The target is an acetyltransferase (GNAT) family protein from Bacteria candidate phyla.

Target sequence, possibly a single domain of the protein: MSGSGKPTLIRAKGKEHTGRIIALINDIWPEHYTPIIGEAQVKYMLETYQSEAQITKEIQDGVEYYILSVNGSDAGYLALDNKKEAMYLSKLYVVNRLRNKGYGKFMNEFAEKRAAELGLTRIFLNVHKNNKNSIKAYEKMGYMKVREVIKEIGGGFIMDDYIMEKFI

Starting binder sequence: QKIFEVEVKDLKQLKKAVKKIFPDESDAELIYRVLKEMMEDPFKEVSRLRTKTGRRYKLVVSKKGDSFEITIEVL

In silico complex, binder last:
């Protein structure tokens, strides 16, 4: 059996895939983001920008969602949004138990390959200023902080991010 | 410090406004790119950046109906 433990990415295309992505979001987001943005904001995000309706709309609008599969189990997800002049790395998440095993790097290498296939030379992303582990991981992958952004996201909440970018 | 306030409906108007504000500035291309990215986001955004020339900018984009209100502040 070649590839035991080898990661693969499955392009999400329909409702079954969206349901698997929602399960991953509900597994990852509360654990990962509660220490960063607090319980109230996590709840707001899950009801709005990370909802099934929102993910479905993004896929319909052409955002490329992928499910990371490891040993036949869903292990994470990746979202890539072709902005024409650059690739927006919208989502890159691994379930807690599988972090720090190279799967984040695997998904980023796929994102770089996909961007190149589309003729793009730059990838950029938002990362919360207090998401220190993710910032370090992106820096090791060659991303650099290029601006600070504050977004008013509704519900009285803000997102306080760096924009990081990499040229490929 | 200088503050420029413009209202634009699309990317053509944005490019024209940025070129008018910064006709010979190397920063104009970067400012246009950042504002375009901010306009694609439905949220009110405030960005701060430092360019290769060392200049600092504060950019604000708000959607107002069919248009965007944009502030460019040279810090």
């Amino acid at each position: 059996m070649s590839g035991s433990g080898k990661p693969t990415l499955i392009r999400a295309k329909g409702k079954e895939h969206t349901g698997r992505i929602i399960a991953l979001i509900n597994d990852i987001w509360p654990e990962h983001y509660t220490p960063i943005i607090g319980e109230a904001q996590v709840k707001y995000m899950l009801e709005t920008y990370q909802s099934e309706a929102q993910i479905t709309k993004e896929i319909q609008d052409g955002v490329e969602y992928y499910i990371l599969s490891v040993n036949g189990s869903d292990a994470g997800y990746l979202a890539l949004d072709n902005k024409k002049e650059a690739m927006y790395l919208s989502k890159l998440y691994v379930v807690n138990r599988l972090r720090n095993k190279g799967y984040g790097k695997f998904m980023n290498e796929f994102a770089e390959k996909r961007a190149a296939e589309l003729g793009l030379t730059r990838i950029f992303l938002n990362v919360h200023k207090n998401n220190k582990n993710s910032i370090k991981a992106y820096e090791k992958m060659g991303y650099m902080k290029v601006r600070e952004v504050i977004k008013e996201i509704g519900g009285g909440f803000i997102m306080d991010d760096y924009i990081m970018e990499k040229f490929i | 410090q200088k503050i420029f306030e413009v209202e634009v409906k699309d990317l053509k108007q944005l490019k024209k406004a940025v070129k008018k504000i910064f006709p010979d500035e190397s920063d104009a291309e970067l400012i246009y790119r950042v504002l375009k990215e901010m306009m694609e986001d439905p949220f009110k955004e405030v960005s701060r950046l430092r360019t290769k020339t060392g200049r600092r900018y504060k950019l604000v984009v708000s959607k107002k109906g069919d248009s965007f209100e944009i502030t460019i502040e040279v810090l």

All structures and effects described here are computed predictions, not measurements, and real binding may differ.

The first candidate, R33F+E45R+L49A, is predicted to bind far worse than the starting design. Originally, the binder's helix residue R33 forms a salt bridge with target E165, its strand residue E45 forms another with target K151, and its L49 grazes target V146 and R147. The mutant cannot be placed reliably on the target. Removing those charge pairs is a plausible cause, but no single mutation can be blamed.

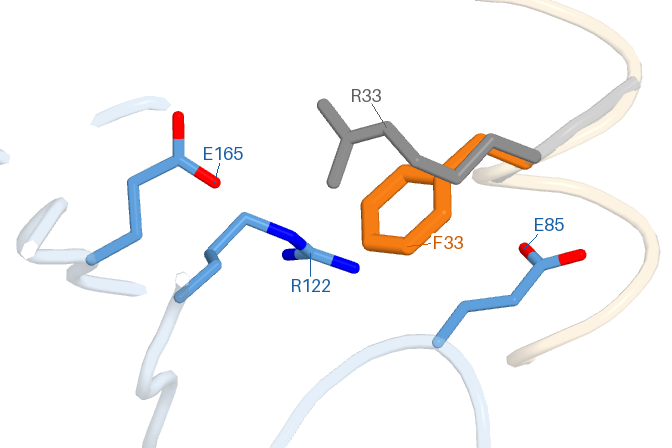
R33F, overlaid on the earlier pose near target E85, R122 and E165, with the old side chain gray, the new one orange and target residues blue. Only one of the repeated predictions is pictured each time, with dashes for its possible hydrogen bonds; only those that persist from model to model count as bonds in the text.

R48F gives a predicted loss. This binder strand position keeps its backbone hydrogen bond to target E148, and the new ring rests against target I150. However, binder E45 loses its salt bridge to target K151, binder D41 stops packing on that lysine, and binder S47 loses its hydrogen bond to target R147. These losses may outweigh the added hydrophobic contact.

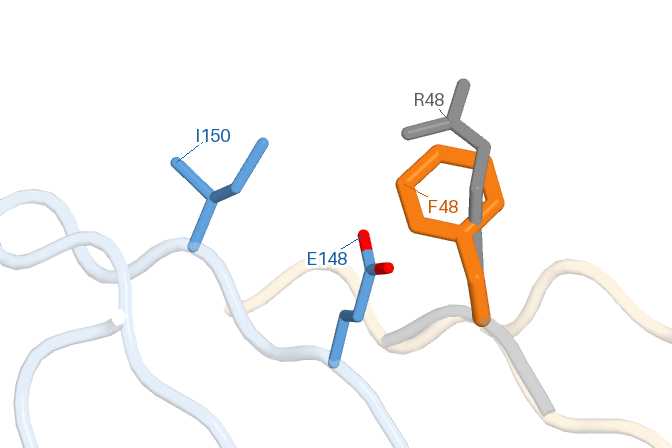
R48F beside target E148 and I150.

E45M+R48Y is also predicted to bind worse than the start. Methionine gives up the glutamate's contacts with target V149 and K151, while tyrosine only brushes target E148 and I150, without the former backbone hydrogen bond. Binder D41, F43 and S47 lose contacts too, which suggests a general loosening of the strand and the loop before it.

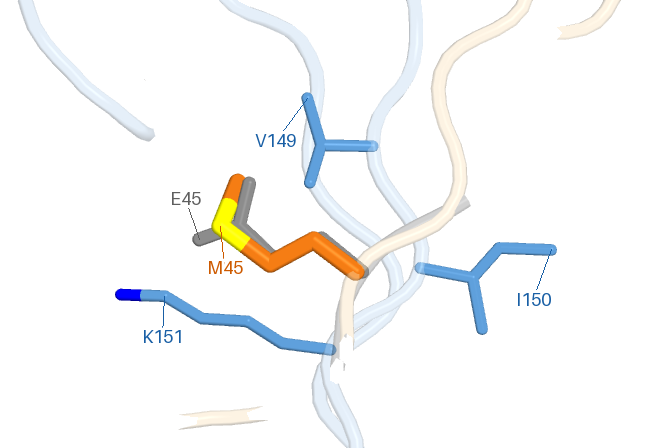
E45M near target V149, I150 and K151.

With R33S+D41N, the predicted loss is large. Serine cannot reproduce the arginine's salt bridge to target E165, and neutral asparagine cannot retain the loop aspartate's salt bridge to target K151. No reliable bound arrangement emerges, so the new contacts are unknown and the effects of the two mutations cannot be separated.

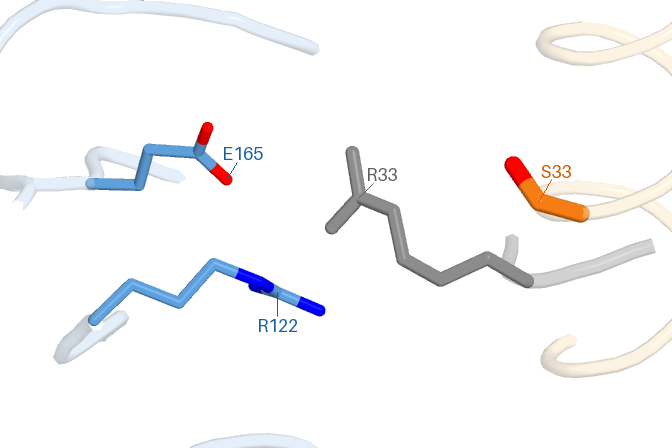
R33S near target R122 and E165.

V46T is predicted to bind better and becomes the best design so far. Both valine and threonine at this strand position form a backbone hydrogen bond with target I150, and the only other change is that binder D41 no longer packs against target K151. Threonine keeps the branched shape that suits a strand while adding a hydroxyl, but the contacts do not explain the gain.

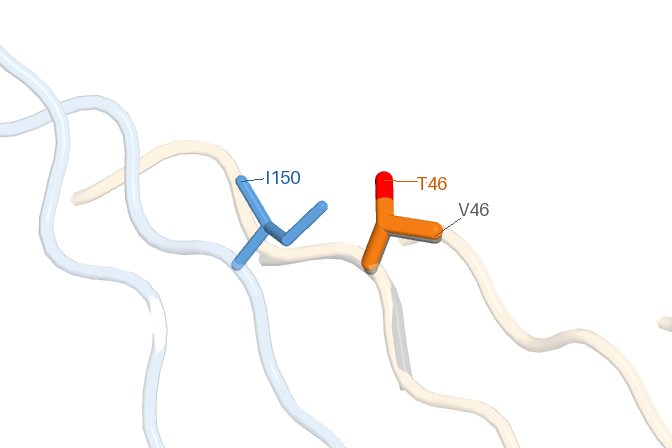
V46T beside target I150.

Adding F22I+D41S+L49F brings a predicted gain, and all three mutations are carried forward with V46T. Binder F49 now lies against target R147, which leucine scarcely reached; an aromatic face is a good partner for arginine's flat charged group. Binder S41 gives up the salt bridge to target K151, and loop position 22 has no persistent target contact with either side chain. The new packing may account for the gain, although this candidate does not isolate it.

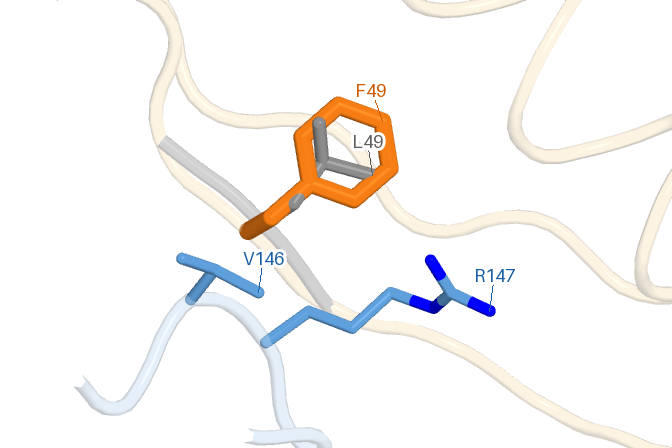
L49F beside target V146 and R147.

Y57F+S62E is predicted to bind better again, and both mutations join the best design so far. They lie on the binder's third strand, where one removes a hydroxyl and the other adds a negative charge. Neither position holds a stable contact with the target before or after, so the interface offers no direct explanation.

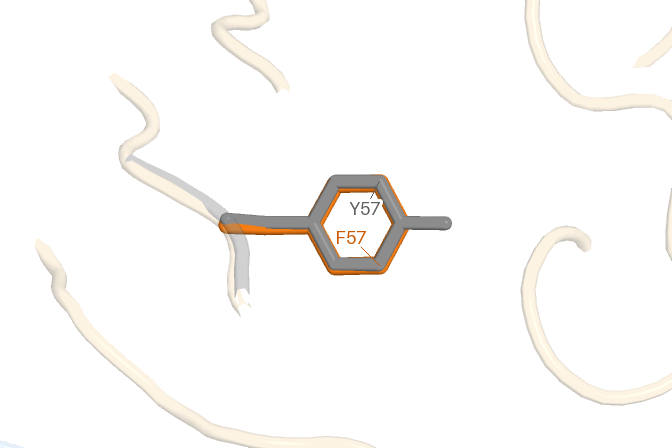
Y57F, with no target residue close enough to be drawn.

F43L produces a large predicted loss. Phenylalanine in this binder loop packs against target Y49, K151, E152 and I153, whereas leucine retains only K151 and I153. Both side chains are hydrophobic, so the site appears to need the reach and flat surface of a ring as well.

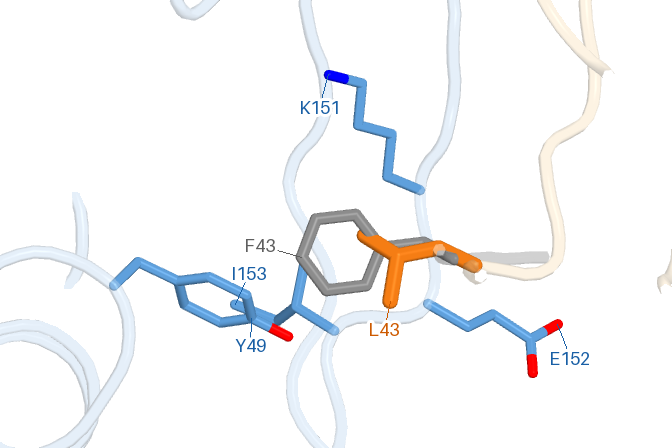
F43L among target Y49, K151, E152 and I153.

K36Q leaves predicted binding about the same and is not kept. The lysine on the binder's second helix forms a salt bridge with target E85, which glutamine only grazes. That charge pair therefore seems to contribute little, as is common when water competes for the charged groups.

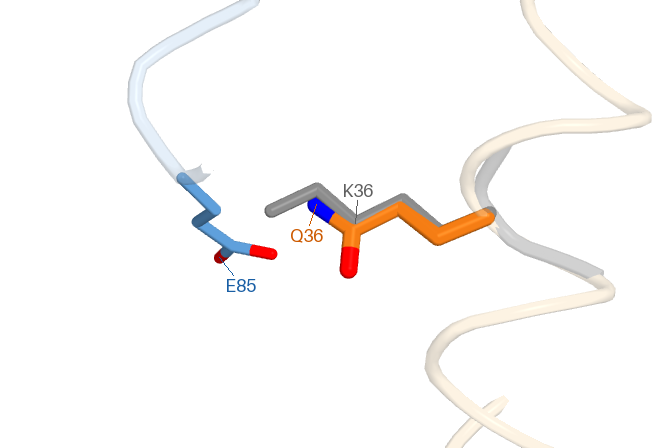
K36Q beside target E85.

The K44L candidate is predicted to bind far worse. Like lysine, leucine at this loop position packs against target E152 and shares a backbone hydrogen bond with it. Further along, binder E45 loses its packing on target V149 and binder S47 its hydrogen bond to target R147. The strand may have shifted, and a positive side chain may also suit the nearby target glutamate better than a hydrophobic one.

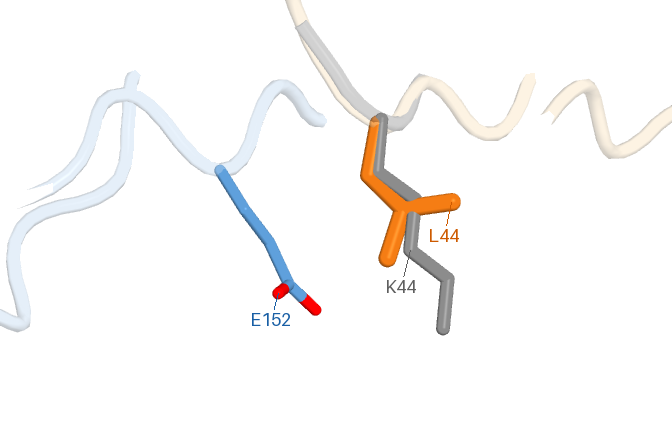
K44L beside target E152.

For V34I+F43L, the result is a predicted loss. Isoleucine on the binder helix rests on target R147 just as valine does. Binder L43 again misses target Y49 and E152, and binder E45 no longer packs against target V149. The loss is smaller than with F43L alone, so V34I may partly compensate, although the contacts do not show how.

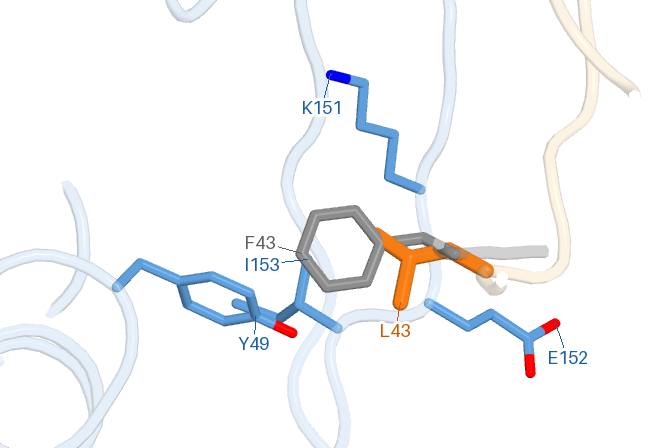
F43L in the double mutant, with target Y49, K151, E152 and I153.

F43H is predicted to bind worse than the best design so far. Histidine keeps the packing on target Y49, K151 and I153 but loses E152. Its penalty is milder than that of leucine alone, consistent with the value of a ring that reaches target Y49. Being smaller and more polar, it probably still fits less well than phenylalanine.

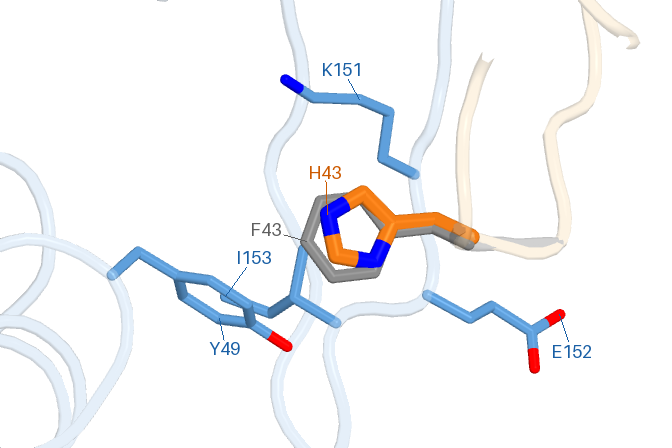
F43H among target Y49, K151, E152 and I153.

A predicted loss follows from E37S. The glutamate extends from the binder helix to form salt bridges with target R122 and R147 and to pack against target F124. Serine, short and uncharged, makes no lasting target contact. Binder E45 also loses its packing on target V149, and binder S47 its hydrogen bond to target R147, suggesting that the glutamate helps to organize the neighboring interface.

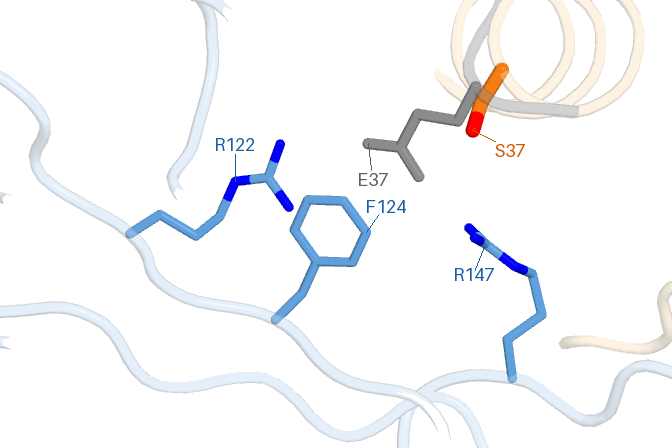
E37S near target R122, F124 and R147.

T46D is predicted to bind far worse. The backbone hydrogen bond to target I150 survives, but binder S47 stops packing on target R147, while binder R33 and K36 gain packing on target R122 and E85, respectively. These shifts hardly explain so large a loss. Valine and threonine both favor strands, and aspartate's poor strand preference or its charge may be responsible.

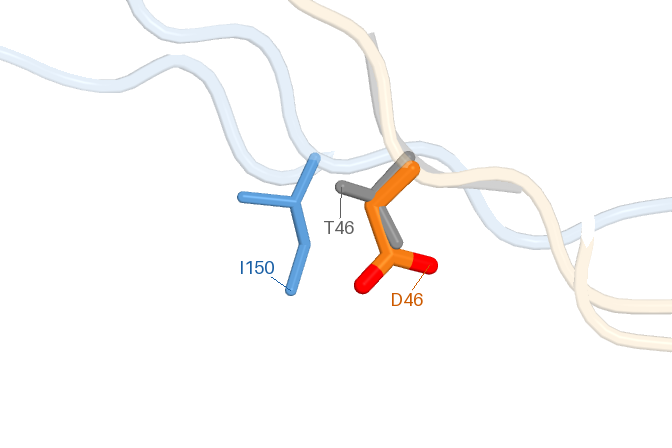
T46D beside target I150.

Predicted binding is essentially unchanged by E40Q, which is not carried forward. The binder's loop glutamate forms a salt bridge with target K83, and glutamine packs against the same lysine instead. A neutral side chain of similar length is apparently sufficient here.

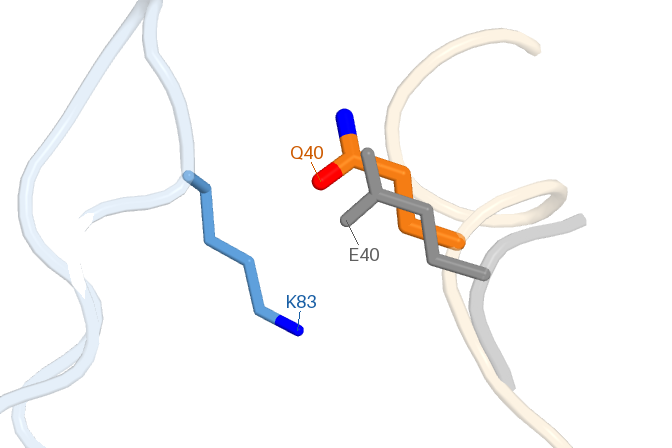
E40Q beside target K83.

F43K+E45D+F49L leads to a large predicted loss, and the binder has no dependable position on the target. Lysine replaces the ring that packed around target Y49 and I153, aspartate shortens the side chain lying on target V149 and K151, and leucine removes the ring against target R147. The earlier substitutions at binder position 43 make F43K a likely contributor, but its share is unknown.

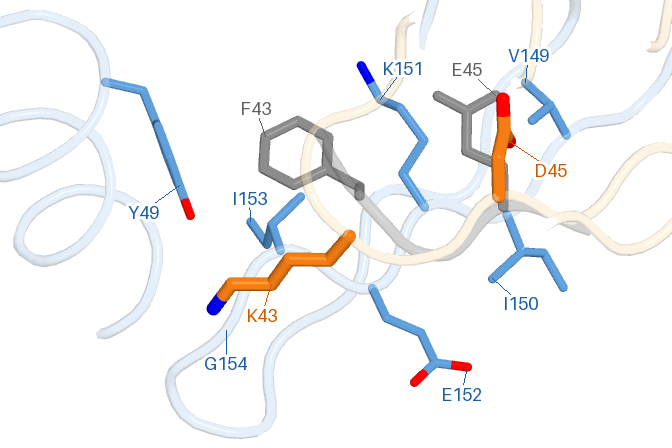
F43K and E45D, overlaid on the earlier pose near target Y49 and V149 through G154.

F49Q is predicted to bind worse. Glutamine still packs against target R147 and adds a hydrogen bond to the backbone of target V146. Meanwhile, binder S47 trades its hydrogen bond and packing with target R147 for a hydrogen bond to the backbone of target E148 and packing on target V149. The new contacts seem not to replace what the ring and the serine provide around the arginine.

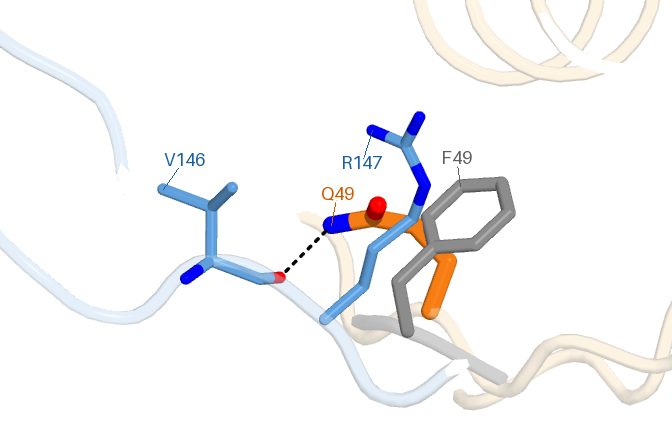
F49Q beside target V146 and R147.

The best design overall is F22I+D41S+V46T+L49F+Y57F+S62E. It is predicted to bind far better than the starting design, and its interface is modelled with confidence.

Final binder sequence: QKIFEVEVKDLKQLKKAVKKIIPDESDAELIYRVLKEMMESPFKETSRFRTKTGRRFKLVVEKKGDSFEITIEVL

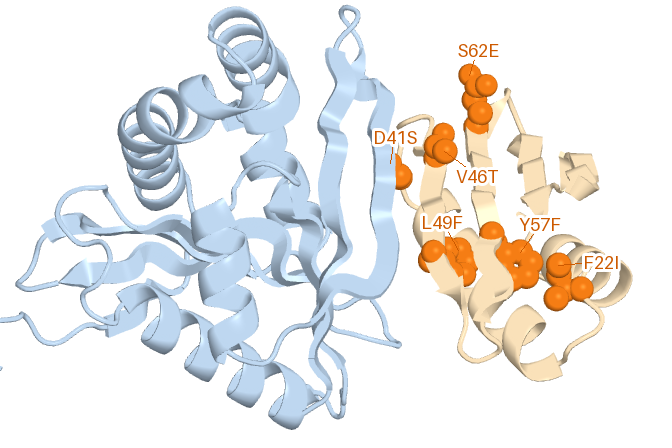
The final complex, with the target pale blue, the binder pale orange and side chains that differ from the start shown as orange spheres.

The predictions favor a binder that runs alongside the target's strand, with backbone hydrogen bonds from binder positions 44, 46 and 48 to target E152, I150 and E148. Side chains matter even where those bonds persist: lysine is preferred to leucine at 44, threonine to valine and especially aspartate at 46, and arginine to phenylalanine at 48. Phenylalanines flank this segment, with binder F43 against target Y49 and K151 through I153, and binder F49 against target R147. That arginine also meets binder V34, S47 and E37, the last supplying a long acidic side chain that pairs with target R122 too.

The changes to avoid are a smaller or nonaromatic residue at binder position 43, glutamine at 49 and a short neutral residue at 37. Binder R33 and E45 are sensible to retain, though they were changed only in combinations. By contrast, the salt bridges from binder K36 and E40 can each be given up with little change in predicted binding.